# A nanobody against a cold shock domain

The target is a cold shock domain-containing protein from Alphaproteobacteria, possibly one domain of a longer chain. The site is a β-sheet face with exposed aromatic side chains, bordered by loops carrying charged residues.

Target sequence: MTTGTVKYVGPDGGWGFISRDDKQPKMFVHISEEQAAGFDEIVKGQRWAFTLKTTEDGRTSATDLKWIG

Starting nanobody: QVQLQESGGGLVQAGGSLRLSCAASGNTHSIIWEGWYRQAPGKERELVASILRGGYIRYADSVKGRFTISRDNAKNTVYLQMNSLKPEDTAVYYCAALVLNDESDDVYDGDISFYWGQGTQVTVSS

Backbone model:
């Protein structure tokens, strides 16, 4: 379980980047993951616990989001 | 560095169709997001359609069902198919791209660069 803070939100509001507390490279998050956790919007400052998944294009992204503050 | 070149604008009668193209060149493998914006006289520039690497697409409510964004990865080209055009669609249409920095990701603040095309005029006559 990895933790971090949303630091960037894309221009269409449909994705963002999470800055990881463990200082590893930033992590992509899609709005569908936030919606699965009960949130309608990605907002800078949101804090999440999450796991990593590899998508078909070989990139990693955040999944299984749990709100932590 | 990325360069964007729009084409396909022009004059069309209401109810007609146009297809805009945005050809990307340069460091295109680092593009993570592309969008079409438009700006009508006296109005702010607005995002009308966008496509994320991996296929996520969003549309403004004013164009849903009429406009379709798509990407040809082999040509590094994004298209905007505009159907059922209305006079209120008259605007300069701009292609935009977001690029992650080539040197490597920064753990803290991510180096994301935003690039614009020159714009192409779309005029819809009544």
């Amino acid at each position: 379980m990895t933790t971090g803070t949303v630091k960037y939100v894309g221009p269409d509001g449909g994705w963002g980047f999470i800055s990881r507390d463990d200082k590893q490279p930033k992590m992509f998050v899609h709005i569908s993951e936030e919606q699965a956790a009960g949130f309608d919007e990605i907002v800078k400052g949101q804090r999440w616990a999450f796991t990593l998944k590899t998508t078909e294009d070989g990139r990693t992204s955040a999944t299984d989001l749990k709100w932590i503050g | 560095q990325v360069q964007l070149q729009e084409s396909g604008g022009g004059l069309v009668q209401a109810g007609g169709s146009l297809r805009l193209s945005c050809a990307a060149s340069g460091n295109t493998h680092s593009i993570i997001w592309e969008g079409w914006y438009r700006q009508a006289p006296g109005k702010e520039r607005e995002l009308v359609a966008s496509i994320l690497r991996g296929g996520y697409i969003r549309y403004a409510d004013s164009v849903k069902g009429r406009f379709t964004i798509s990407r040809d990865n082999a040509k590094n080209t994004v298209y905007l198919q505009m159907n059922s055009l209305k006079p209120e669609d008259t605007a300069v249409y701009y292609c935009a791209a977001l690029v992650l920095n080539d040197e490597s990701d920064d753990v803290y603040d991510g180096d994301i660069s935003f690039y614009w095309g020159q714009g192409t005029q779309v005029t819809v006559s009544s």

Residues are numbered sequentially along each chain, without an antibody numbering scheme. All structures and binding effects here come from a prediction model, so they are plausible estimates, not measurements.

At the start, binder I32, W33, L52 and L98 surround target W15, while binder L100 and I112 meet target F17. Binder W33, S50 and R58 hydrogen-bond to target D12. Each variant carries substitutions in the binder and is compared with the best design so far, the incumbent.

## CDR2 and the middle of CDR3

What do L52I in CDR2 and D105W in CDR3 do together? The variant scores level with the incumbent. I52 keeps leucine's contacts with target W15 and F28. Binder D105 only grazes target K26, whereas W105 lies against target K23. Nearby, binder D102 and S104 gain hydrogen bonds to target K26, without any net advantage.

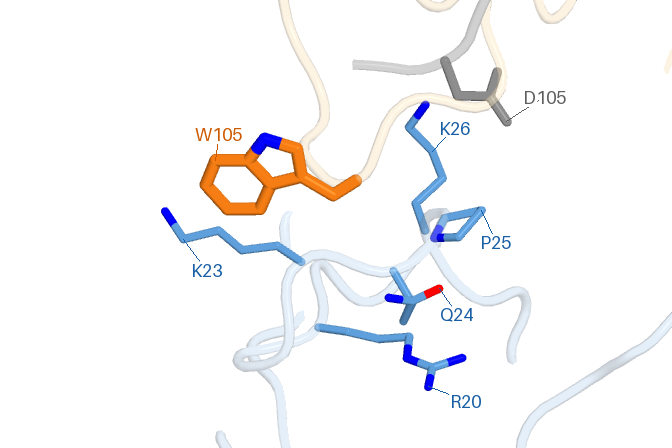
D105W near target K23 and K26, with the old binder laid onto the new pose; in close-ups, old side chains are gray, new ones orange and target residues blue. These views use one predicted model apiece and draw its polar contacts as dashes; the description keeps to bonds found in a majority of the models.

What if L52I is paired with Y108E in CDR3? The predicted effect is neutral. I52 again sits on target W15 and F28, suggesting that either aliphatic shape fits. Binder Y108 only brushes target K7, and E108 finds no lasting partner despite its complementary charge. New backbone hydrogen bonds to target K26 and S19 do not tip the balance.

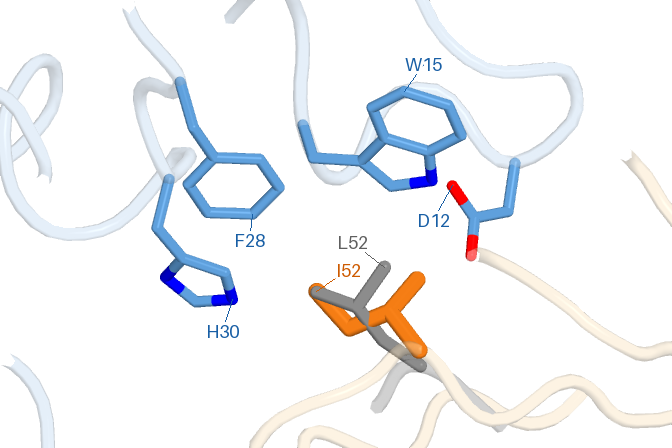
L52I with target D12, W15, F28 and H30.

How does G54F in CDR2 fare alone? It comes out even in the prediction. Glycine has no stable contact, while the phenyl ring reaches target D57 and R59, and binder V107 settles against target F17. Rings can stack on arginine, but this contact apparently adds little.

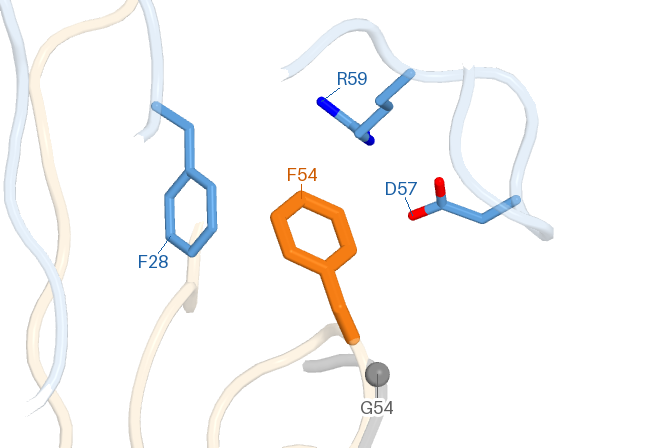
G54F with target F28, D57 and R59.

What follows from L52E and R53A, neighbors in CDR2? The pair is disfavored by the calculation, and no reliable binding arrangement emerges. Alanine removes a positive charge close to target R59, which ought to be harmless. Glutamate puts a charge where leucine covers target W15 and F28, making it the likelier cause, though neither substitution is tested alone.

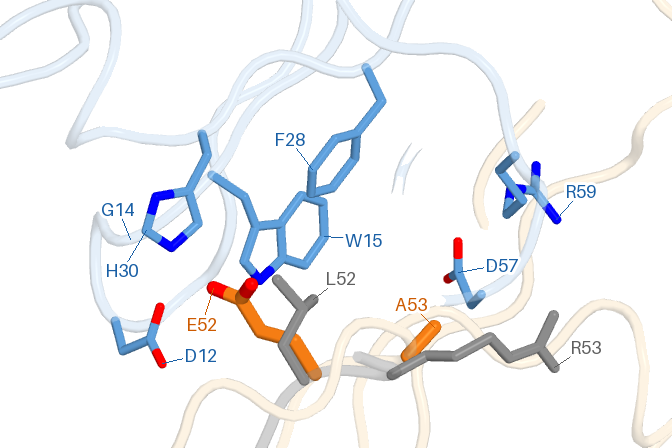
L52E and R53A amid target W15, F28 and R59.

## Across the three loops

What is the effect of W33R in CDR1? The calculation has no preference. Tryptophan contacts target P11, D12 and W15 and hydrogen-bonds to D12; arginine instead forms a salt bridge with D12. The nanobody shifts, gaining CDR1 backbone hydrogen bonds to target R59 and losing binder L47's contact with target D12. Polar gains may offset the lost packing.

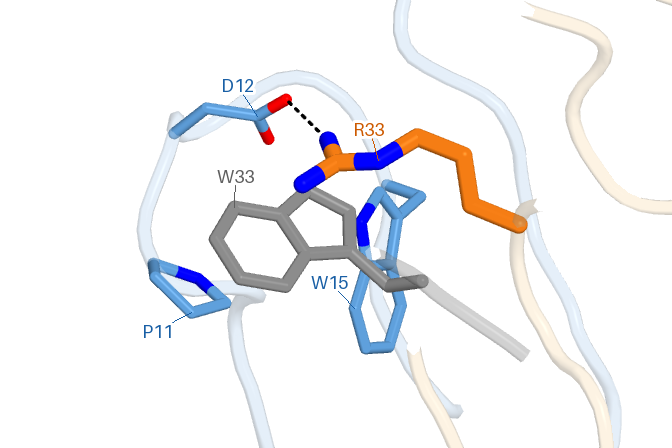
W33R with target P11, D12 and W15.

How do R53S in CDR2 and L100I in CDR3 compare? They score about the same as the incumbent. Serine replaces the like-charge encounter with target R59 by a hydrogen bond. I100 keeps leucine's contact with target F17 and also reaches target K26. Both look chemically sensible, and the contacts do not explain the lack of gain.

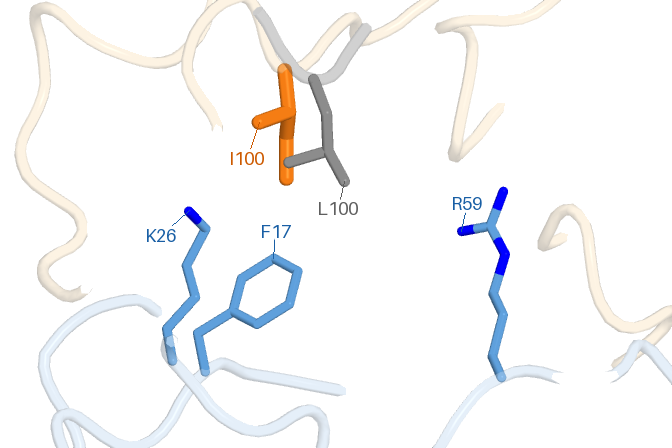
L100I with target F17, K26 and R59.

What happens with I32R, Y56Q, L98Y and D105E, spanning all three loops? The predicted effect is negative, and the model cannot place the binder with confidence. In the incumbent, I32 and L98 flank target W15, Y56 rests on target H30, and D105 skims target K26. A charge and a bulkier ring beside W15 could disrupt its packing, but the blame cannot be assigned.

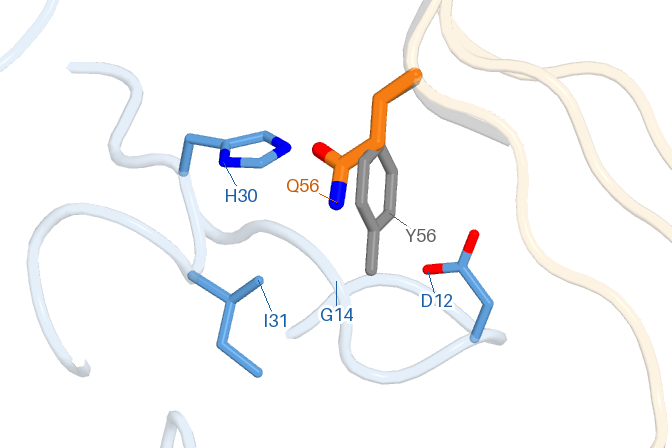
Y56Q near target G14 and H30, with the variant laid onto the earlier design's pose.

And L52I, R53H and Y56E in CDR2, with D106I in CDR3? This variant comes out behind in the prediction, with no dependable pose. L52I is tolerated in earlier variants, which points toward the other substitutions or their combination. These alter the residues facing target R59, H30 and, marginally, K26.

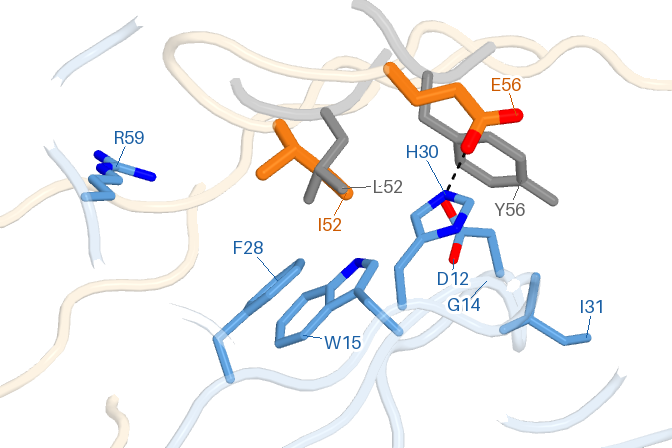
L52I and Y56E amid target W15, F28 and H30.

Where do L52A and Y56L in CDR2, plus L100V and V107L in CDR3, lead? They score below the incumbent, and the binding arrangement is uncertain. Side chains shrink at positions 52, 56 and 100, which cover target W15, F28, H30 and F17, while the lightly engaged V107 grows. Losing so much aromatic coverage at once may be the cost.

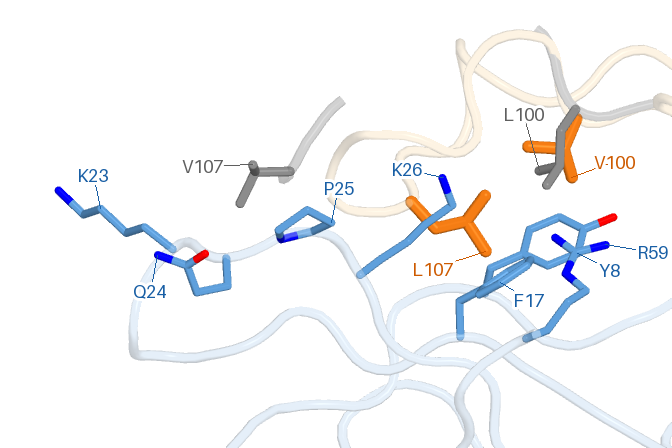
V107L and L100V near target Y8, F17 and K26, with the variant laid onto the earlier design's pose.

## The flanks near target H30 and F17

What comes of Y56A in CDR2 with L100F, Y108L and I112E in CDR3? The prediction is essentially unchanged. A56 retains only a slight touch on target H30, and E112 gives up isoleucine's contacts with target Y8 and F17. F100 covers target F17 and adds K26, while L108 stays peripheral, moving from target K7 to K26. The larger ring at 100 may compensate for the losses.

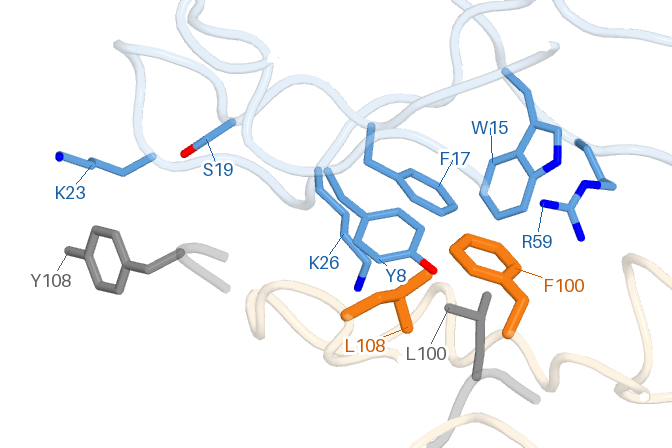
L100F and Y108L near target Y8, F17 and K26.

What about Y56L in CDR2 and D105E in CDR3? The variant ties with the incumbent in the calculation. Leucine preserves tyrosine's contact with target H30 and adds G14, so a ring seems unnecessary here. The acid at 105 remains marginal, skimming target P25 and R59 instead of K26.

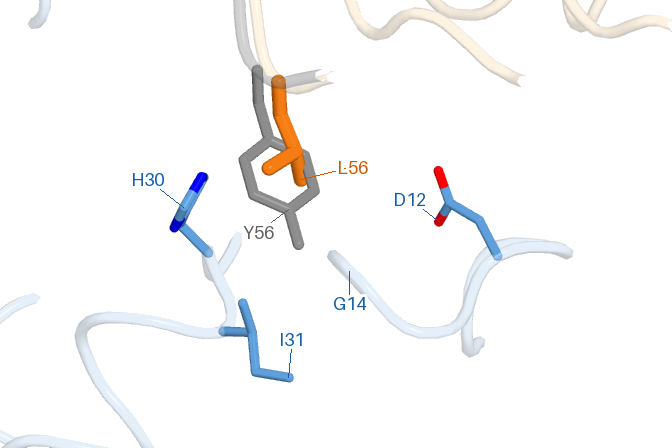
Y56L with target D12, G14, H30 and I31.

How does the set I32N, Y56D, V107I and G110S, covering all three loops, perform? Its predicted effect is negligible. D56 hydrogen-bonds to target H30, and I107 turns valine's faint contacts into packing against target K7, Y8, F17 and K26. However, N32 largely loses isoleucine's contact with target W15, and position 110 stays unengaged. Gains and losses may cancel.

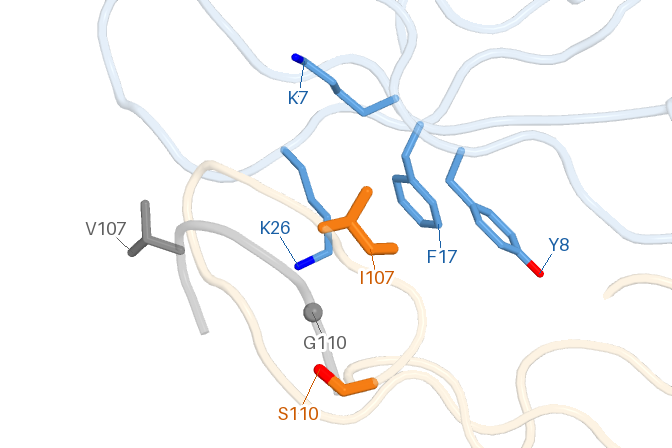
V107I and G110S near target K7, Y8, F17 and K26, with the old binder laid onto the new pose.

What does Y56D in CDR2 do by itself? It scores above the incumbent and is carried forward. Tyrosine simply leans on target H30; aspartate stays in contact and adds a hydrogen bond, a natural pairing of carboxylate and imidazole. The nanobody also shifts, bringing binder Y108 onto target F17 and K26, which may contribute. The same substitution brings no net gain in the previous variant, perhaps because its companions offset it.

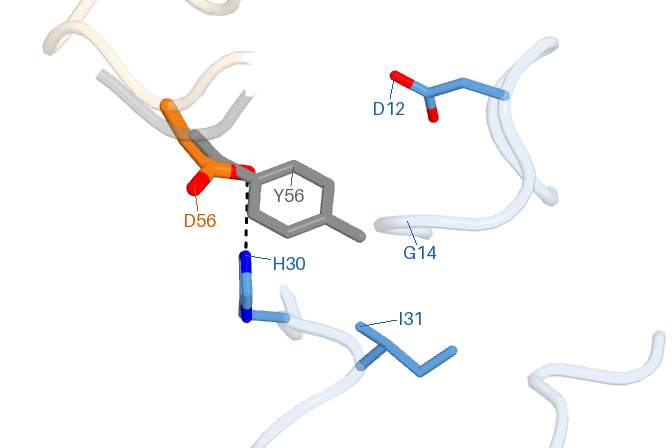
Y56D with target D12, G14, H30 and I31.

## Around target D12, W15 and K26

With D56 in place, what does S50I in CDR2 do? It is strongly disfavored by the calculation, which finds no convincing pose. Serine sits against target D12 and hydrogen-bonds to it. Isoleucine cannot supply that bond and brings branched, nonpolar bulk up to a carboxylate, so lost bonding and crowding probably both matter.

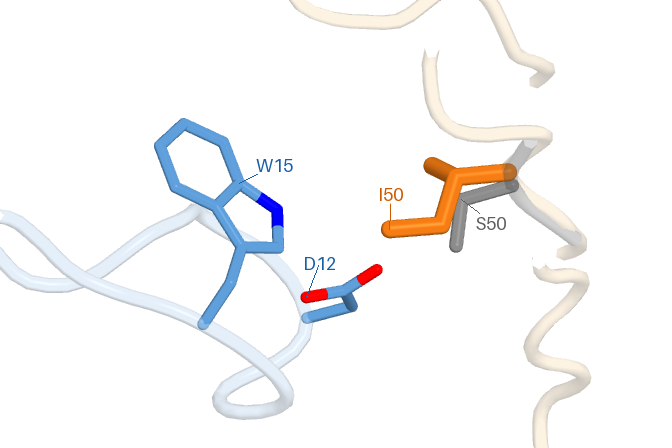
S50I near target D12 and W15, with the variant laid onto the earlier design's pose.

How do I32F in CDR1 and D105P in CDR3 fare? The predicted effect is positive, and both join the incumbent. F32 contacts target W15 and F17, as isoleucine does in the preceding incumbent, but offers them a broader aromatic face. P105 retains the backbone hydrogen bond to target R59 and may stiffen the loop. Binder R58 regains its bond to the backbone of target D12, and binder L47 replaces F114 against target P11. Neither substitution can be credited separately.

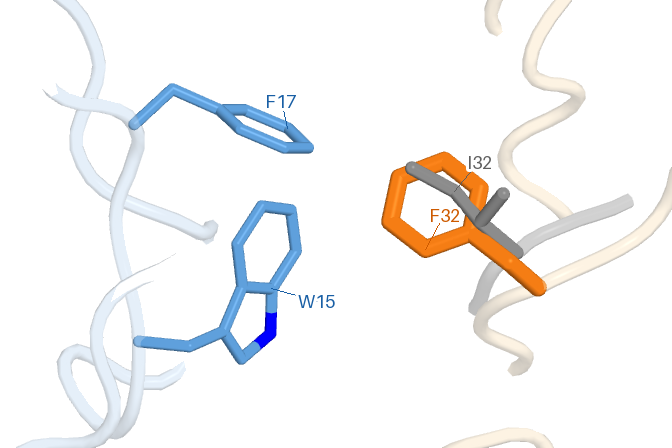
I32F with target W15 and F17.

What does L52F in CDR2 bring? It comes out far behind in the prediction. Phenylalanine touches target W15 and F28 just as leucine does, so the contacts alone do not explain the drop. Since isoleucine is tolerated in some variants, the space may suit a medium aliphatic side chain better than a rigid ring.

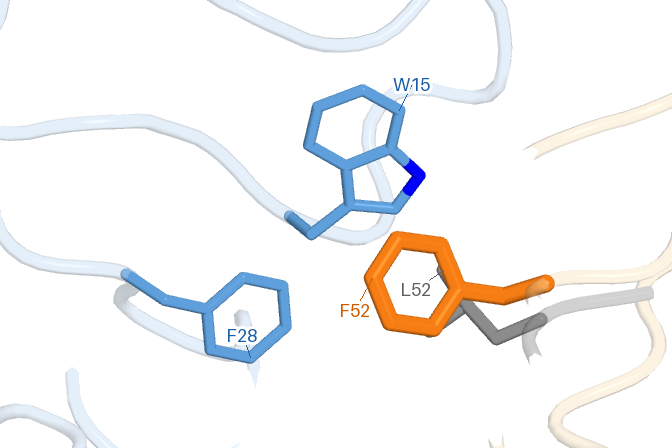
L52F with target W15 and F28.

What results from G54F in CDR2 with D102P, V107I and S113K in CDR3? The variant is favored by the calculation, and all four are kept. F54 adds a contact with target R59, though G54F alone is neutral in the starting design. I107 leaves valine's partners, target P25 and R59, for Y8, F17 and K26. The previously unengaged position 102 now brushes target F17 and K26, while 113 still has no partner.

The pose shifts, and binder N101 and S104 gain hydrogen bonds to target K26. Binder R53 moves away from the like charge of target R59, while binder L47 and L98 lose target P11 and W15, respectively. A better-seated CDR3 is a plausible explanation, but the credit belongs to the group.

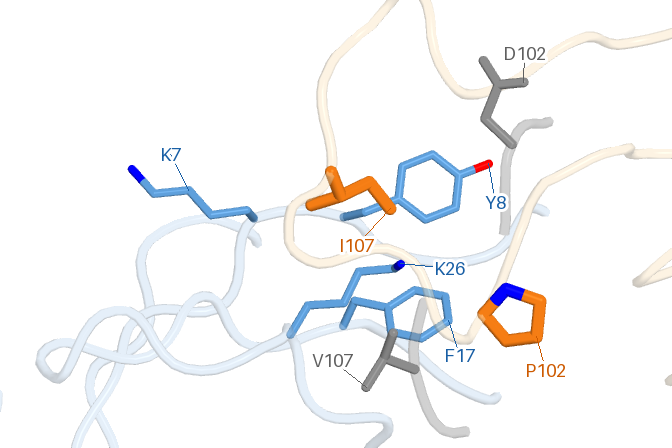
V107I and D102P near target K7, Y8, F17 and K26, with the old binder laid onto the new pose.

## What this target wants from a binder

The best design carries I32F, G54F, Y56D, D102P, D105P, V107I and S113K. It scores far above the start, although its predicted interface is only moderately confident.

Final nanobody: QVQLQESGGGLVQAGGSLRLSCAASGNTHSIFWEGWYRQAPGKERELVASILRFGDIRYADSVKGRFTISRDNAKNTVYLQMNSLKPEDTAVYYCAALVLNPESPDIYDGDIKFYWGQGTQVTVSS

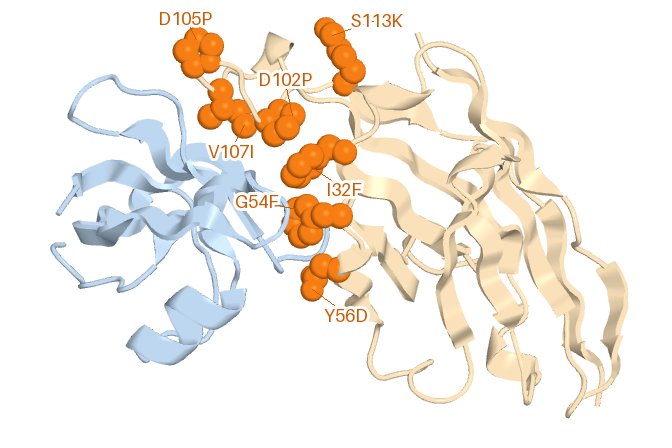
The final complex, with the target pale blue, the binder pale orange and side chains that differ from the start as orange spheres.

The predictions favor nonpolar cover for the target's aromatic face. Binder F32 spans target W15, F17 and F28, aided by L52 on W15 and F28 and by L100 on W15 and F17. Binder I107 and I112 extend the cover to target Y8. Position 52 does best with leucine or isoleucine, while 100 appears more flexible in size.

At the edges, they favor matched polar partners. Target D12 takes hydrogen bonds from a small serine at 50, R58 and W33, where arginine is also tolerated. Target H30 suits aspartate at 56, the only substitution favored on its own. Target K26 pairs with the CDR3 backbone and S104.

The clearest things to avoid are a bulky nonpolar residue at 50 and an aromatic ring at 52. Adding charge beside target W15, or shrinking several of the covering side chains together, also looks unfavorable, though that evidence comes only from combined substitutions.